A single glutamine on a β-strand of the target meets both CDR1 and CDR3 of the starting nanobody. The target is CsgH, a chaperone associated with curli-like amyloid fibers, from an unclassified Rhizobium.

Target sequence: MNSRTLFGTTDDTRIKACGIAVLGTDWAEFSPFIQAADDFNGSFEIGVVKTSRSGTSQTRQTNRIHVGVFAGTQIRLDRPASVALQMKVMDETGKVVCHLAQSIELDAASNL

Starting nanobody: QVQLVESGGGSVQPGGSLRLSCVVSGYTVNDLIMGWFRQVPGKGLEWVSGIIGSWDVTYYADSVKGRFTISQDNAKNTVYLQMNSLKPEDTAMYYCAAEELLEYYEGDFDYWGKGTQVTVSS

Structure prediction before any mutation:
């Protein structure tokens, strides 16, 4: 299994889907995605917290969505890991139009 | 100054239950990454569970999933760990830990309690 899709919750018709694609190779790659109306403007925010025996790793990013298009950024985490994550999609007024908050477990990588 | 005070440890038989508390002062618990860790003498520190109140997210180590529940009470600025179906291998010193929710961070948790002992034996 090389991929998993985590879907956000939306009740706004401008948003057909939002979420995070998780690609499993030597690293876990988290790629936010949105399927929005062609004229949608706004932003999204993603936060990822990995907690391990000795500490925590935090990454938060905000990117713009312009006319339904955004420049995606990938977040990489080592495996294995327990991960808390949040993603919000907001319109130009700051209204949250899609939201994802959950935890995920990443199994050990590179067991051949 | 952030302070964390654990309580609720003790001795129980296998299959028993305990509830740990961690009272936080000097910071709003909902704005923190809160966690429970445990340590068995002669072994390293093991992460048990975490809660990020502002995200409404909880997460657990595999060894405790389905048996332990982390929660928080924002009015009391307190985090709880409900431990059910306890096993002898759960015997450890349990620590509450906290870290500020930041844009970027890598490192140890900044704030730690002094721990509360949990002993599970027949």
């Amino acid at each position: 299994m090389n991929s998993r899709t985590l879907f956000g919750t939306t009740d706004d018709t401008r948003i057909k889907a939002c979420g995070i694609a998780v690609l499993g190779t030597d690293w876990a790659e988290f790629s936010p995605f949105i399927q929005a109306a062609d004229d949608f403007n706004g932003s999204f925010e993603i936060g990822v917290v990995k907690t391990s025996r000795s500490g925590t790793s935090q990454t938060r990013q905000t990117n713009r969505i312009h006319v339904g298009v955004f420049a995606g950024t990938q977040i990489r985490l080592d495996r294995p890991a327990s991960v808390a994550l949040q993603m919000k999609v907001m319109d130009e007024t700051g209204k949250v139009v899609c939201h994802l908050a959950q935890s995920i477990e990443l199994d050990a990588a590179s067991n051949l | 100054q952030v302070q964390l005070v654990e309580s609720g440890g003790g001795s129980v038989q296998p299959g028993g239950s305990l509830r740990l508390s961690c009272v936080v002062s000097g910071y709003t618990v909902n704005d923190l990454i809160m966690g429970w860790f445990r340590q068995v003498p002669g072994k390293g520190l093991e992460w048990v569970s975490g809660i990020i109140g502002s995200w409404d997210v909880t997460y657990y180590a595999d060894s405790v999933k389905g048996r332990f529940t982390i929660s928080q009470d924002n009015a009391k600025n307190t985090v709880y760990l409900q431990m059910n179906s306890l096993k002898p291998e759960d015997t450890a010193m349990y620590y509450c830990a906290a870290e500020e929710l930041l844009e970027y961070y890598e490192g140890d948790f900044d704030y730690w309690g002094k721990g509360t002992q949990v002993t599970v034996s027949s």

All structures and binding outcomes here are predictions, with no experiment behind them. Numbering runs sequentially along each chain, without an antibody scheme.

The nanobody's CDR3 runs along target residues Thr56 to Arg60, which include that glutamine, Gln58. Its CDR2 covers neighboring strands around target Val49 and Ala84. Each mutant is compared with the parent sequence, the best design so far, and its mutations are dropped unless stated otherwise. Mutated positions always belong to the nanobody.

## Mutant 1

Q: What does Y59I/L101A/E103D do?

A: Predicted binding is much weaker, with no reliable pose. In the parent sequence, CDR2's Tyr59 hydrogen-bonds to target Thr51 and rests against Ser82, Val83 and Ala84. Isoleucine lacks both ring and hydroxyl, a plausible cost, though the two CDR3 mutations may contribute.

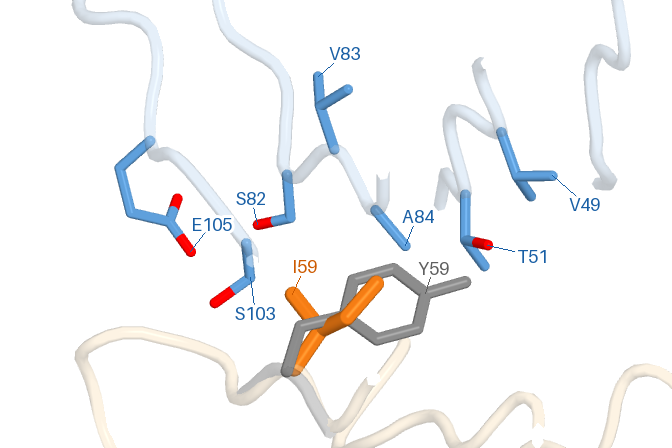
Y59I overlaid on the parent pose near target Thr51, Ser82 and Ala84, with the old side chain gray, the new one orange and target residues blue. Each close-up shows one of several predicted models, with close polar atoms joined by dashes; the description keeps to bonds found in a majority of the models.

## Mutant 2

Q: How does I33Q/E103Y/E106S fare?

A: Predicted affinity falls sharply, and no convincing complex forms. CDR1's Ile33 ordinarily touches target Val49 and Gln58, and polar glutamine may suit the valine poorly. Glu103, paired by its backbone with target Arg60, and Glu106, lying against target Ser57, also change, so the cause is unresolved.

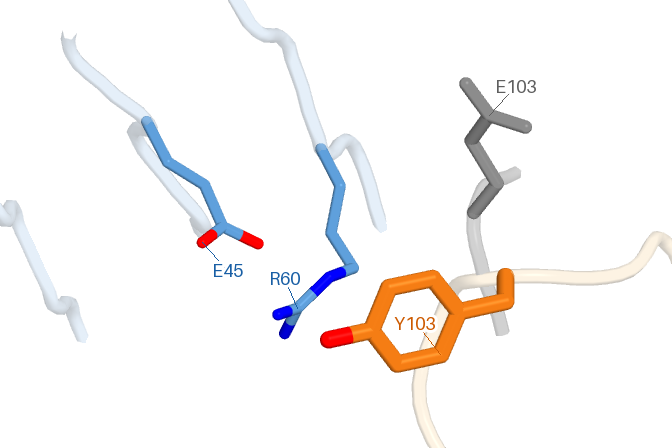
E103Y overlaid on the parent pose, with target Glu45 and Arg60.

## Mutant 3

Q: What follows from L101S/Y105L/E106H?

A: The combination is predicted to be strongly deleterious, leaving the pose uncertain. The parent's Tyr105 lies over target Thr56 and Gln58 and shares a backbone hydrogen bond with the latter. Leucine may cover this strand less well than a flat ring, but it is not tested alone.

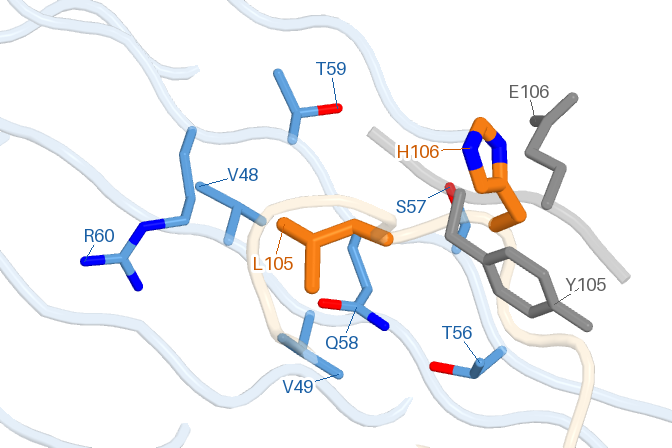
Y105L and E106H overlaid on the parent pose along target Thr56 to Arg60.

## Mutant 4

Q: And E99R/E103H/Y105F?

A: Predicted affinity decreases greatly, without a dependable pose. Glu99, which touches target Thr56, reverses its charge, and Tyr105 loses its hydroxyl. Removing Glu103's negative charge beside target Arg60 could also matter.

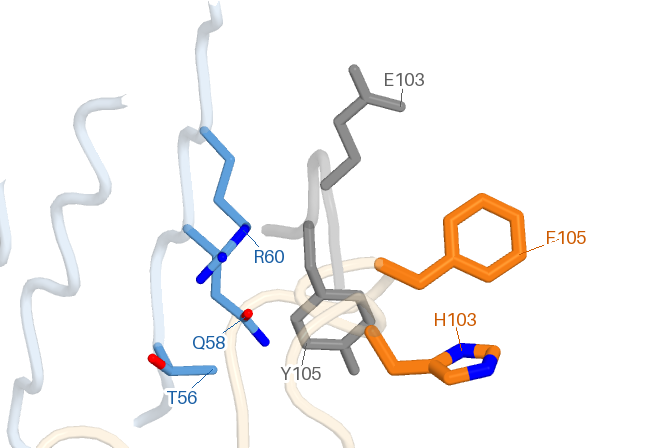
Y105F and E103H overlaid on the parent pose, with target Thr56, Gln58 and Arg60.

## Mutant 5

Q: What happens with E99I/Y104E?

A: Predicted binding is stronger, and this becomes the parent sequence. Ile99 gives up the glutamate's contact with target Thr56 and only brushes Gln58. Glu104 settles against target Thr59, which the tyrosine hardly reached. That closer fit may help, as may removing a charge at position 99, but their effects cannot be separated.

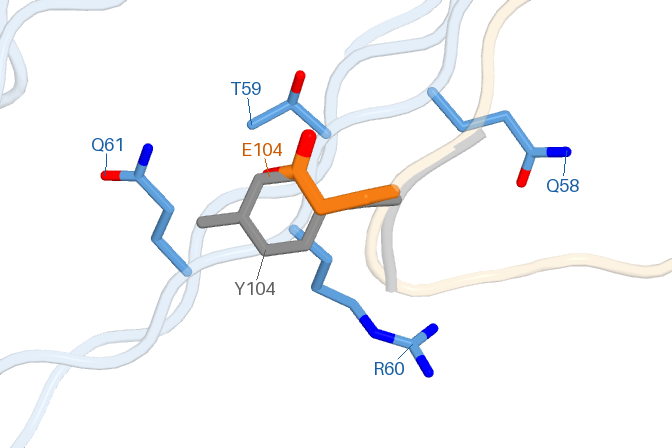
Y104E beside target Gln58, Thr59, Arg60 and Gln61.

## Mutant 6

Q: What does I99M/Y105F/G107H change?

A: Predicted affinity falls steeply. Met99 makes only glancing contacts, while three backbone pairings disappear: nanobody 103 with target Arg60, 105 with Gln58, and 107 with Thr56. Glycine can adopt backbone shapes that histidine disfavors, so G107H may disturb the loop, although it is not isolated.

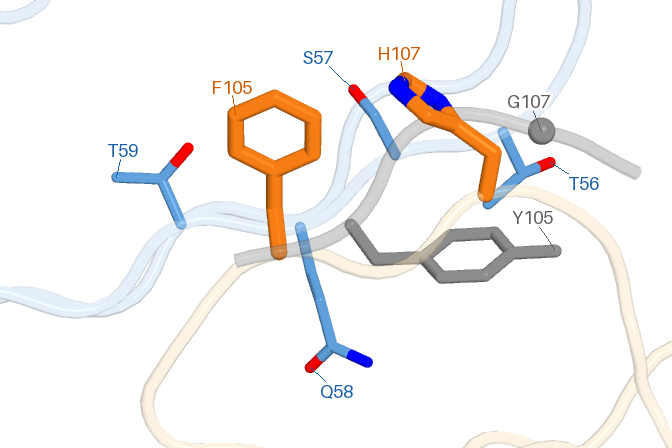
Y105F and G107H along target Thr56 to Thr59.

## Mutant 7

Q: How does I33V/T58A compare?

A: The pair is predicted to be neutral, so the parent sequence stays. The shorter Val33 keeps target Val49 but loses Gln58. CDR2's Ala58 retains the backbone hydrogen bond to target Ser103, which evidently needs no threonine side chain.

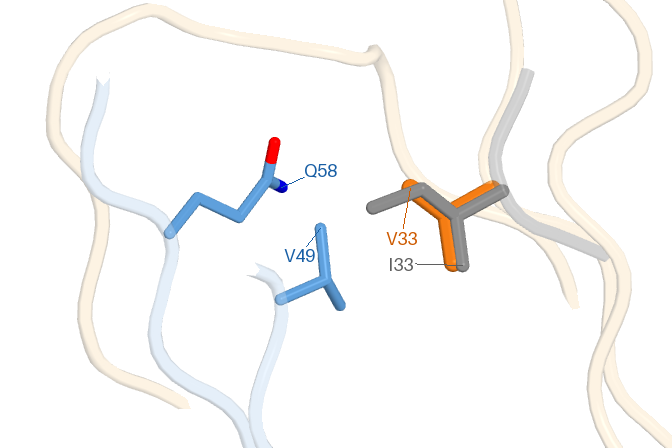
I33V beside target Val49 and Gln58.

## Mutant 8

Q: What comes of D56G/T58A/D110A?

A: Predicted affinity rises, and all three mutations are carried forward. Ala58 again keeps its bond to target Ser103, while positions 56 and 110 have no lasting target contact before or after. The contacts do not explain the gain; reduced negative charge or altered loop flexibility might.

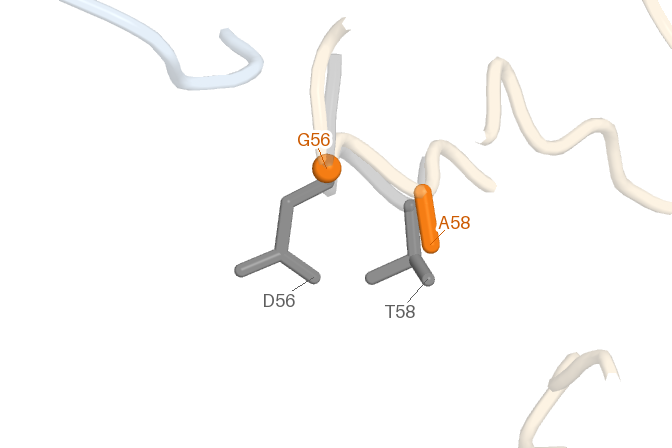
T58A and D56G, with no target residue close enough to be drawn.

## Mutant 9

Q: What is the effect of I33V/E100S?

A: Predicted binding is far weaker, and no trustworthy pose emerges. Val33 was tolerated in mutant 7, which casts suspicion on E100S. Glu100 makes a backbone hydrogen bond to target Gln58, and its side chain may help hold CDR3 in place.

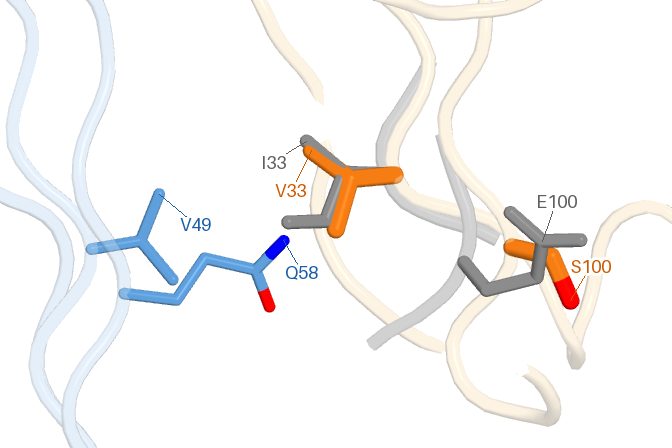
I33V and E100S overlaid on the parent pose, with target Val49 and Gln58.

## Mutant 10

Q: Where does A58T/L102D lead?

A: Predicted affinity decreases. Both backbone hydrogen bonds survive, from nanobody 58 to target Ser103 and from 102 to target Gln58, so contacts offer no explanation. Position 58 seemed indifferent in mutant 7, which tentatively points to swapping hydrophobic Leu102 for a charged residue.

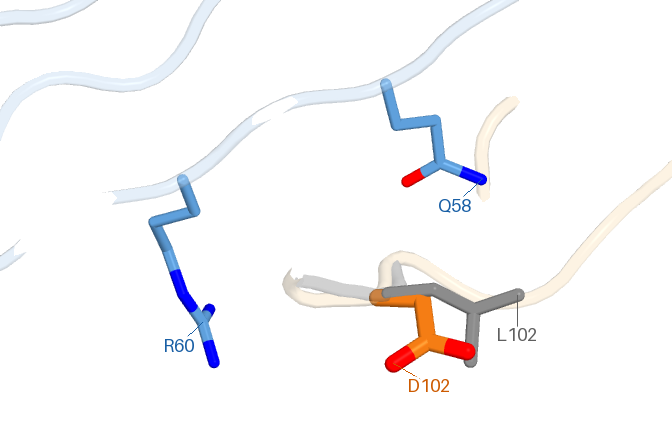
L102D near target Gln58 and Arg60.

## Mutant 11

Q: What about I52V/E100N/L101P?

A: These are predicted to be highly deleterious together, and the pose becomes unreliable. CDR2's Ile52, which sits against target Val49, is shortened, and Glu100 is replaced again. Proline also constrains the backbone between two nanobody residues that bond to target Gln58. Any of these could be responsible.

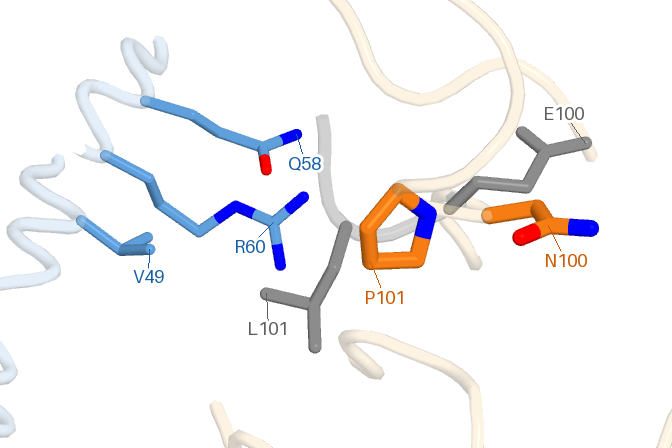
L101P and E100N overlaid on the parent pose, with target Val49, Gln58 and Arg60.

## Mutant 12

Q: What does I52L/Y105L do?

A: Predicted affinity falls a long way. Leu52 still touches target Val49. Leu105 keeps the backbone pairing with target Gln58 but no longer packs against it. This suggests that the ring's contact matters too, though the different branching at position 52 may share the cost.

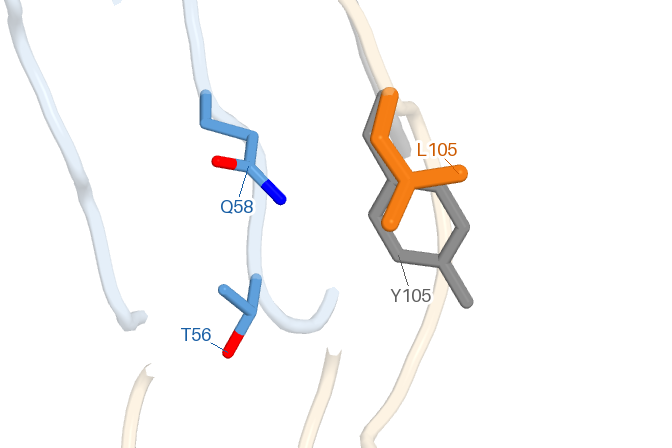
Y105L beside target Thr56 and Gln58.

## Mutant 13

Q: How does I52W/V57Y turn out?

A: Predicted binding is much weaker, with no credible placement. The parent's Ile52 meets target Val49, and its Val57 nestles against target Ala84, Ala101, Gln102 and Ser103. Two large rings may overcrowd a surface that compact side chains already fit.

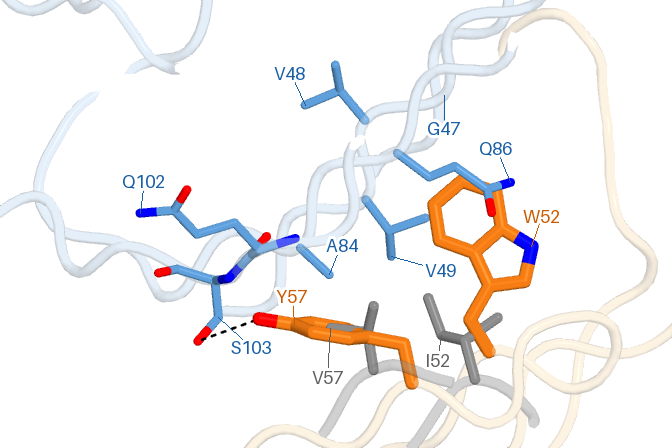
V57Y and I52W overlaid on the parent pose near target Val49, Ala84 and Ser103.

## Mutant 14

Q: What results from S54T/L101W?

A: Predicted affinity decreases. Thr54, like the serine, only grazes target Gln86. Trp101 packs against target Gly47, Val49, Gln58 and Arg60, far more than leucine did, and nanobody Glu103 gains a salt bridge to Arg60. However, nanobody Trp55 loses a hydrogen bond to target Gln86, so the added CDR3 contact may come at CDR2's expense.

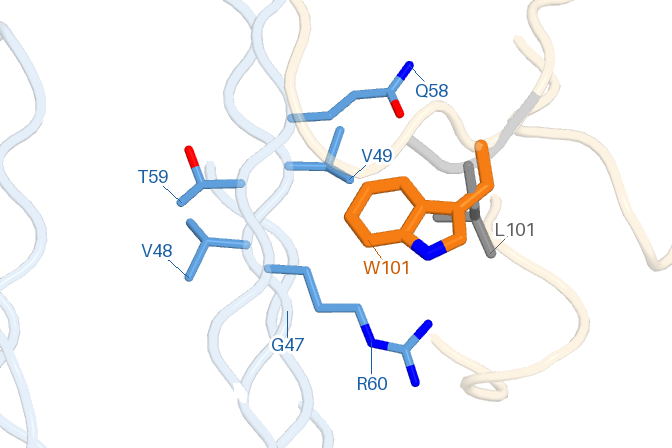
L101W among target Gly47, Val49, Gln58 and Arg60.

## Mutant 15

Q: And L102V/Y105W?

A: The pair is predicted to be deleterious. Both positions keep their backbone bonds to target Gln58, and Trp105 packs against it as tyrosine did. The contacts leave the loss unexplained, but a large ring at 105 does not by itself preserve the outcome.

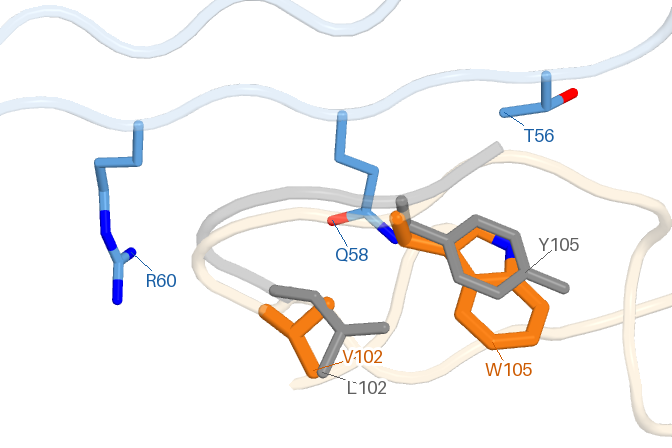
Y105W and L102V near target Thr56, Gln58 and Arg60.

## Mutant 16

Q: What happens with Y59H/I99L/L101F?

A: Predicted binding is weaker. His59 hydrogen-bonds to target Ser82 instead of Thr51 and loses its packing against Thr51 and Val83. Leu99 and Phe101 touch the target only lightly. Nanobody Trp55 and Tyr60 also lose their hydrogen bonds to target Gln86 and Ser82, respectively. The smaller ring may seat CDR2 less well, though three mutations act together.

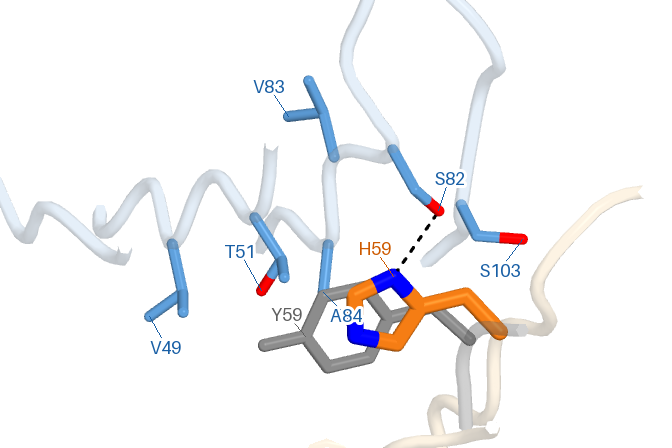
Y59H near target Thr51, Ser82, Val83 and Ala84.

## The resulting design

The best design overall is mutant 8, carrying D56G/T58A/E99I/Y104E/D110A. Its predicted binding is much stronger than that of the starting nanobody, although the modelled interface is only moderately certain.

Final sequence: QVQLVESGGGSVQPGGSLRLSCVVSGYTVNDLIMGWFRQVPGKGLEWVSGIIGSWGVAYYADSVKGRFTISQDNAKNTVYLQMNSLKPEDTAMYYCAAIELLEEYEGDFAYWGKGTQVTVSS

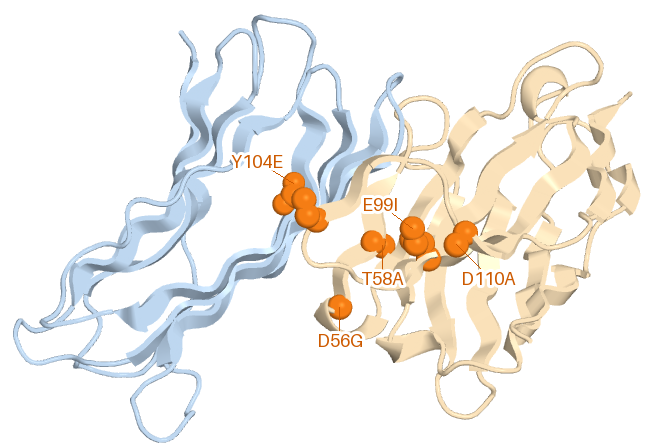
The final complex, with the target pale blue, the nanobody pale orange and side chains that differ from the start as orange spheres.

## What this target wants

The predictions favor a CDR3 that pairs with the target strand from Thr56 to Arg60, through backbone bonds at nanobody positions 100, 102, 103, 105 and 107. They favor keeping Glu100, Leu102 and Glu103, a tyrosine at 105 over target Gln58, and a glycine at 107.

On the neighboring strands, they favor compact hydrophobic side chains at nanobody 33, 52 and 57. Nanobody Trp55 spans target Val49 to Gln86, while Tyr59 offers a ring and a hydroxyl to target Thr51. In the framework, Trp47 covers target Thr51 and Ser82, and Lys65 pairs with target Glu105, though neither these nor Trp55 is varied.

The predictions disfavor bulky rings at 52 and 57, smaller residues at 59, and changes that disturb CDR3's backbone pairing. Extra contact alone does not ensure a predicted gain, and both gains come from mutating positions with light or backbone-only contact, or none. Because every mutant combines mutations, these single-position preferences remain inferences.